Student: What surface does this minibinder cover? Its target is a probable Brix domain-containing ribosomal biogenesis protein from Archaeoglobi.

The target sequence is: MRAMILTTSRKPSRKTRSFAKALSRFMDWRYVQRGKMSFREFESGELWMISELKGNPAFLSFYSNGKKLLELSISISNIKKAEIGRGEVVYFGERYNFFGALPANLLEKFDRKPYFPKKIVENENELTFYIAGEVIFKMRILGIRRFDQNQQNPQEALRVQLHREPLDQRKSDREF

The starting binder is: MSKNLTAKDWKLLALYLGLAIEQGQIPATEEAVDLLEILEEVAESPKFDEIIAKYGDELMEKFEKFVNN

Tutor: It covers a largely hydrophobic patch that includes target V90, L102, L106, L107, F110 and P114 through P117, along with the charged E88 and R112. The binder has three helices and 69 residues, so any higher number belongs to the target. Nothing here is measured: the structures and all effects on binding are predictions.

Student: Each candidate is compared with the parent sequence, the best design so far. My colleague thinks Q23L/E64F binds more poorly. Binder Q23 touches target P114 and Y115 and hydrogen-bonds to the Y115 backbone, while E64 rests on target F110. Is my colleague right?

Tutor: Yes, predicted binding is weaker, and the binder cannot be placed reliably. Leucine cannot make glutamine's side-chain hydrogen bond, which may matter, but either mutation could be responsible.

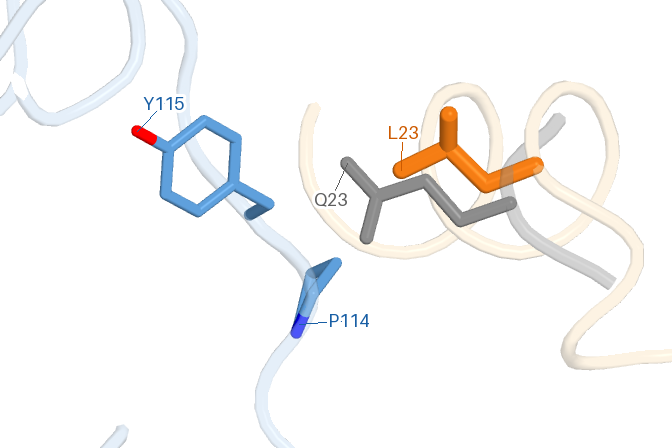
Q23L beside target P114 and Y115, with the old side chain gray, the new one orange and target residues blue. Each close-up shows one of several predicted models, with close polar atoms joined by dashes; some don't hold up in repeat predictions, and the text doesn't count them.

Student: Is L13I a gain or a loss? In helix 1, binder L13 lies against target L106 and F110.

Tutor: Seemingly neither; the prediction is a wash, so the parent stays. Isoleucine keeps L106 and gives up F110, suggesting that this position need not reach both.

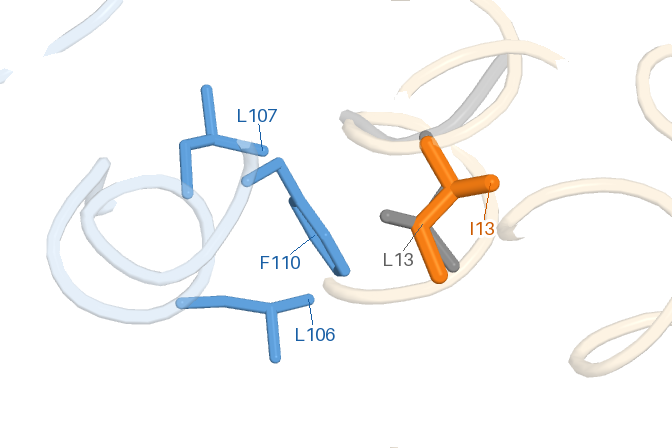
L13I with target L106, L107 and F110.

Student: How would binding shift with Y16E/F63N? Binder Y16 sits among target L107, F110, R112 and P114 and hydrogen-bonds to the R112 backbone. F63, in helix 3, also meets F110.

Tutor: It would likely weaken greatly, and no dependable bound arrangement emerges. Replacing both aromatic rings with smaller polar groups probably strips the hydrophobic cover from target F110, though their separate costs are unknown.

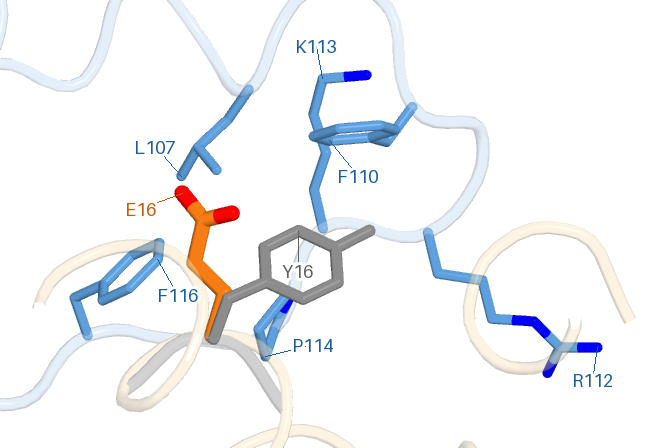
Y16E laid onto the earlier design's pose, with target L107, F110, R112, K113, P114 and F116.

Student: Does A28S do anything at all? Binder A28 is in a loop, with no lasting target contact.

Tutor: Yes, it strengthens predicted binding and enters the parent sequence. Serine makes no steady contact either, so the interface does not explain the gain.

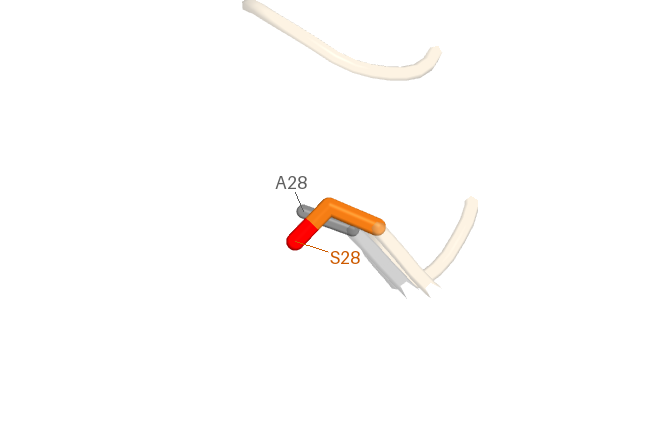
A28S, with no target residue near enough to draw.

Student: Does L35F weaken the interaction? Binder L35, in helix 2, also lacks steady target contact.

Tutor: No, the modelled interaction tightens, and the mutation is kept. F35 stays off the target. Elsewhere, binder Y16 packs against target K113 instead of R112, and binder K11 loses its salt bridge and packing with target E88. The larger ring might adjust how the binder's helices fit together.

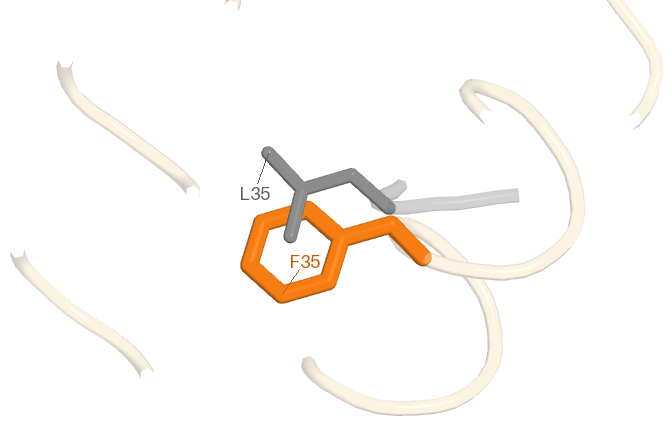
L35F, with no target residue close enough to show.

Student: Binder E30, also in helix 2, has no regular partner on the target. Is my colleague right that E30P binds more poorly?

Tutor: Yes, according to the prediction. Proline gains no target contact, and binder Y16 loses target K113. Since proline restricts the backbone and lacks an amide hydrogen, it may disturb the helix.

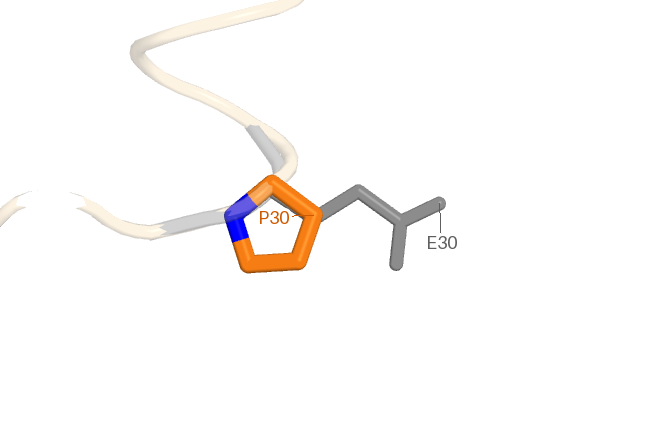
E30P, with the old binder laid onto the new pose and no target residue near enough to draw.

Student: Would you call Y16D/F63Y a gain or a loss? Binder Y16 now touches target L107, F110, K113 and P114, still bonding to the R112 backbone, and F63 leans on F110.

Tutor: A large predicted loss, with no trustworthy placement of the binder. Aspartate, like glutamate, seems a poor substitute for a ring on this greasy surface, though the hydroxyl added at binder position 63 could contribute.

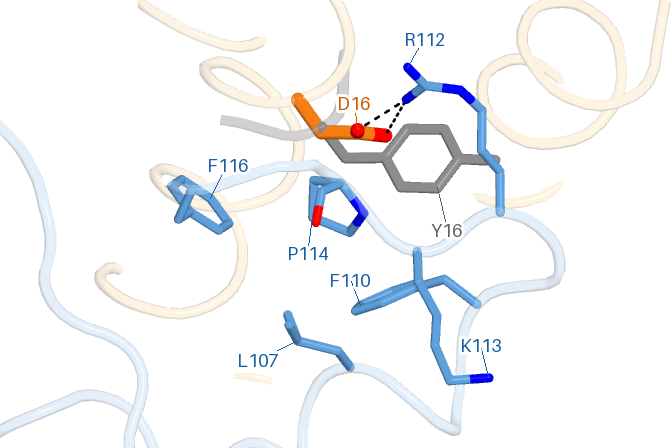
Y16D with target L107, F110, R112, K113, P114 and F116.

Student: What would happen to binding with L5P/L15A? Binder L5 reaches target L106 from a loop, and L15 meets target F116 from helix 1.

Tutor: It is expected to weaken sharply. P5 loses L106, and A15 touches target E88 instead of F116, which binder L12 and Y16 now contact. The loss of leucine packing is a plausible cause, but I cannot divide it between the mutations.

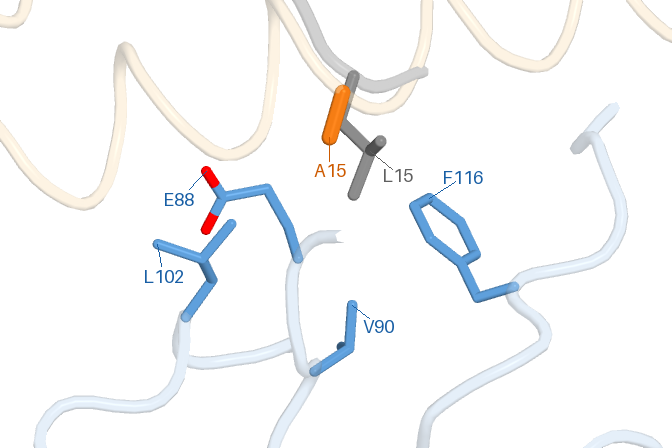
L15A with target E88, V90, L102 and F116.

Student: Does L19W make any difference? Binder L19, in helix 1, nestles against target P114, F116 and P117.

Tutor: Yes, computed binding is far weaker. Tryptophan keeps F116 and P117 but trades P114 for target V90. Binder K11 regains target E88 while losing L102, and binder L5 leaves target L106. The bulky ring probably unsettles the fit along the helix.

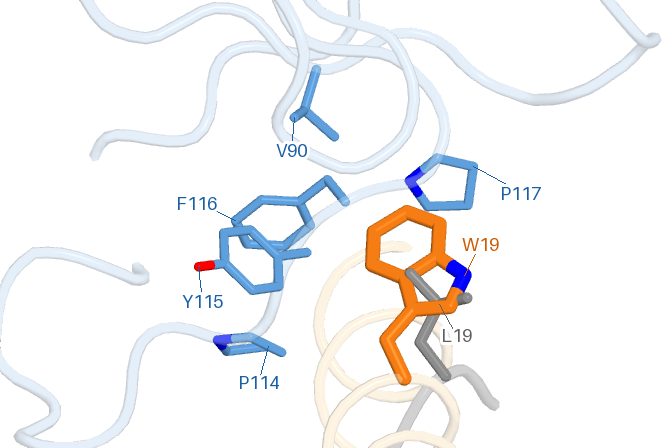
L19W with target V90, P114, Y115, F116 and P117.

Student: Does D9E/L12A loosen the interaction? In helix 1, binder D9 only grazes target P103 and L106, while L12 presses on target V90, L102 and L107.

Tutor: No, it is predicted to tighten, and both mutations join the parent. E9 packs against P103 and L106, whereas A12 just brushes L102, P103 and L107. Binder K8 also gains P103, and K11 recovers its salt bridge to target E88. Glutamate's longer reach may help, or alanine may let the helix settle better; neither is isolated here.

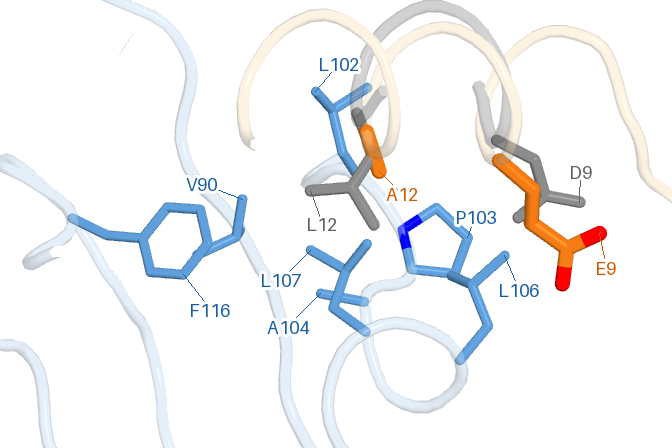
D9E/L12A with target V90, L102, P103, A104, L106, L107 and F116.

Student: My colleague expects poorer binding from S2A/L13I. Binder S2 is a loop residue without steady target contact, and L13 still touches target L106 and F110. Do you agree?

Tutor: No, modelled binding is stronger, and this candidate becomes the parent. A2 stays off the target and I13 keeps only L106. Binder Y16 moves its hydrogen bond from the backbone of target R112 to that of F110, and Q25 now packs against target R112 and K113. L13I alone is neutral, but in a different parent, so we cannot simply credit S2A.

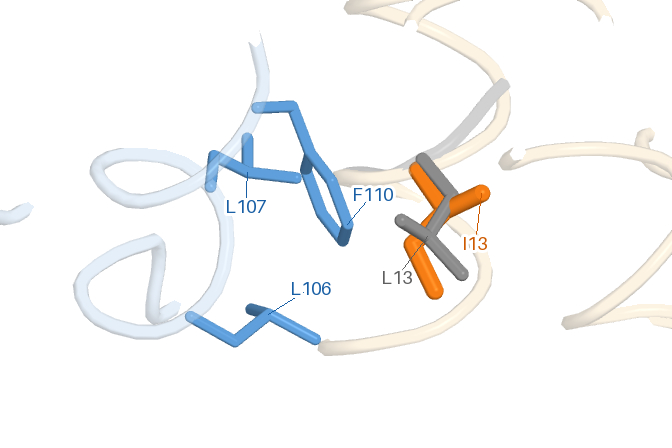
L13I beside target L106, L107 and F110.

Student: Is K8E a gain or a loss, in your view? Binder K8, in helix 1, lies across target L102 and P103.

Tutor: Seemingly a heavy loss in predicted binding. E8 holds no steady contact and the binder shifts, with L5 losing target L106, E9 losing P103 and K11 losing L102. Lysine's long hydrocarbon stem and positive tip apparently suit this spot better than a shorter, negative side chain.

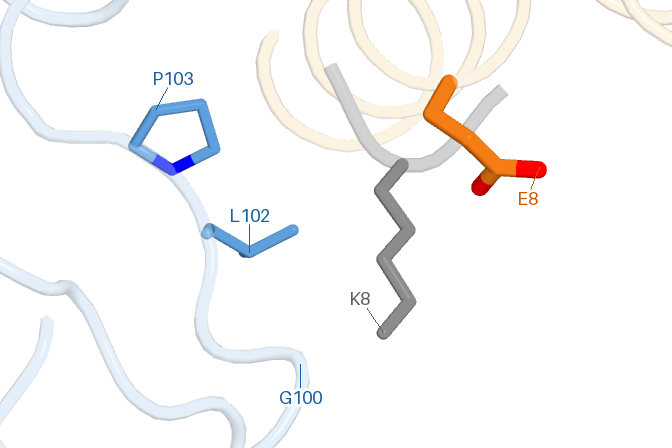
K8E with target G100, L102 and P103.

Student: How would binding respond to K11R/E64L? Binder K11, in helix 1, forms a salt bridge with target E88 and touches L102; E64, in helix 3, contacts target F110.

Tutor: It would likely weaken, going by the model. R11 preserves both partners, but L64 has no steady contact, binder F63 slips from F110 to target L107, and L5 loses target L106. Thinner packing around F110 may be the cause, although either mutation could drive it.

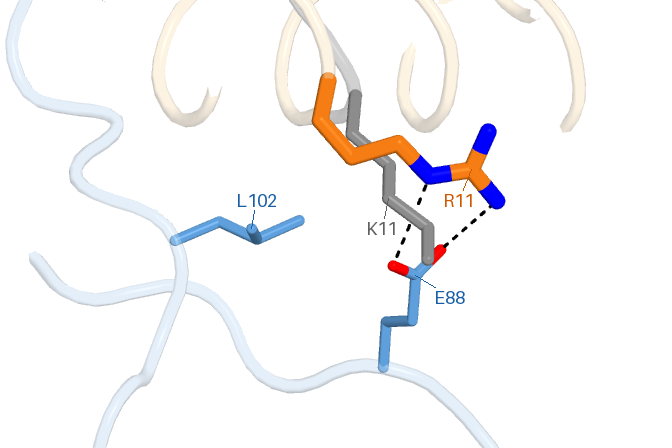
K11R with target E88 and L102.

Student: Does L19M affect binding at all? The parent's L19 still contacts target P114, F116 and P117.

Tutor: Yes, it weakens computed binding. Methionine keeps the prolines but misses F116, and binder Y16 loses its hold on target F110. Taken with L19W, this suggests that leucine's compact, branched shape fits better than either a flexible chain or a large ring.

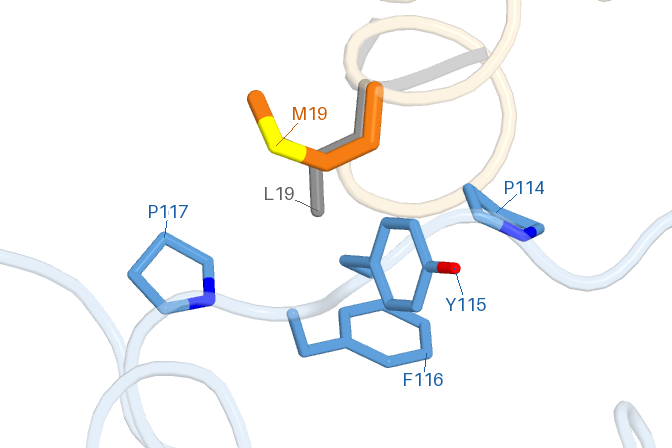
L19M with target P114, Y115, F116 and P117.

Student: Does K8R weaken the interaction, given that binder K8 rests on target L102 and P103?

Tutor: No, the predicted interaction is essentially unaffected, and the parent keeps lysine. Arginine retains both contacts and adds a hydrogen bond to the target G100 backbone, without evident benefit. Set beside K8E, that points to a preference for a long, positive side chain.

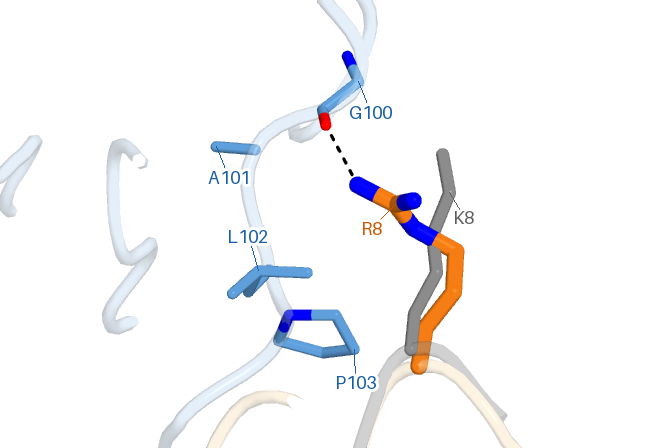
K8R with target G100, A101, L102 and P103.

Student: Is it true, as my colleague thinks, that Q23F/P27Y binds less well? Binder Q23 retains target P114 and Y115, including the backbone hydrogen bond, while loop residue P27 only skims target R112.

Tutor: Yes, predicted binding is much poorer, and the bound position is uncertain. Both candidates that replace Q23 remove its hydrogen-bonding amide, which may explain their losses. Each carries another mutation, however, and here losing proline could loosen the loop.

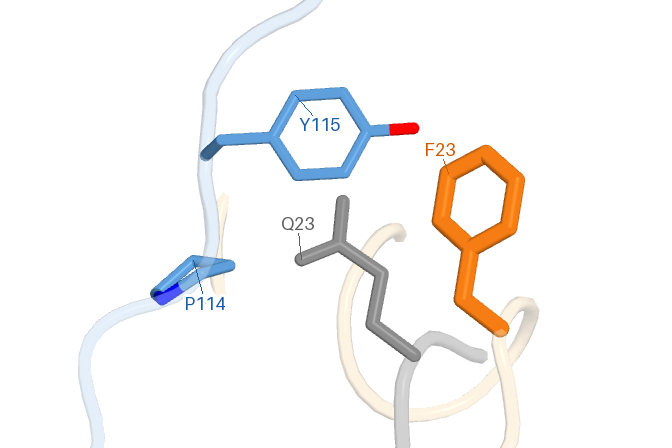
Q23F laid onto the earlier design's pose, with target P114 and Y115.

Student: Which design is best overall?

Tutor: The one carrying S2A/D9E/L12A/L13I/A28S/L35F. It is predicted to bind far better than the start, with a confidently modelled interface.

Its sequence is: MAKNLTAKEWKAIALYLGLAIEQGQIPSTEEAVDFLEILEEVAESPKFDEIIAKYGDELMEKFEKFVNN

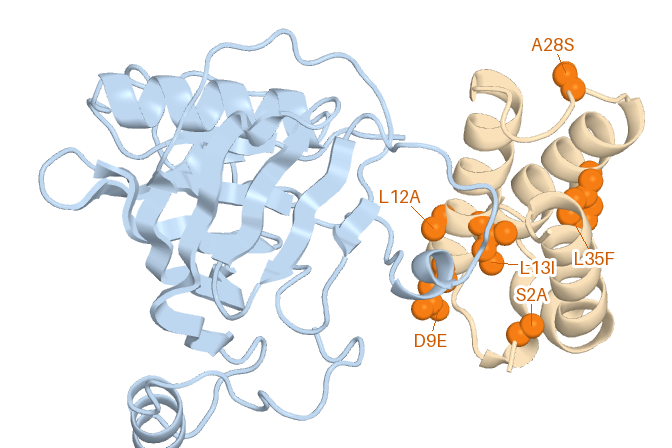
The whole final complex, with the target pale blue, the binder pale orange and side chains that differ from the start as orange spheres.

Student: So what does this target want from a binder?

Tutor: The predictions favor a closely fitted hydrophobic face on helix 1. Binder Y16 covers target L107, F110 and P114, L15 meets F116, and L19 fits against P114, F116 and P117. Binder L5 and I13 cover target L106, while F63, E64 and V67 gather around target F110 from helix 3.

Around that core, they favor lysine or arginine at binder position 8, and designs that keep K11 near target E88 and Q23 bonded to the target Y115 backbone. E9 with a small A12 is favored as a pair, as is A2 with I13, and S28 and F35 help without steady target contact.

They argue against glutamate at binder position 8, tryptophan or methionine at 19, and proline at 30. Acidic residues at 16, hydrophobic replacements at 23 and removal of the leucines at 5 and 15 also look unfavorable, though that evidence comes only from paired mutations.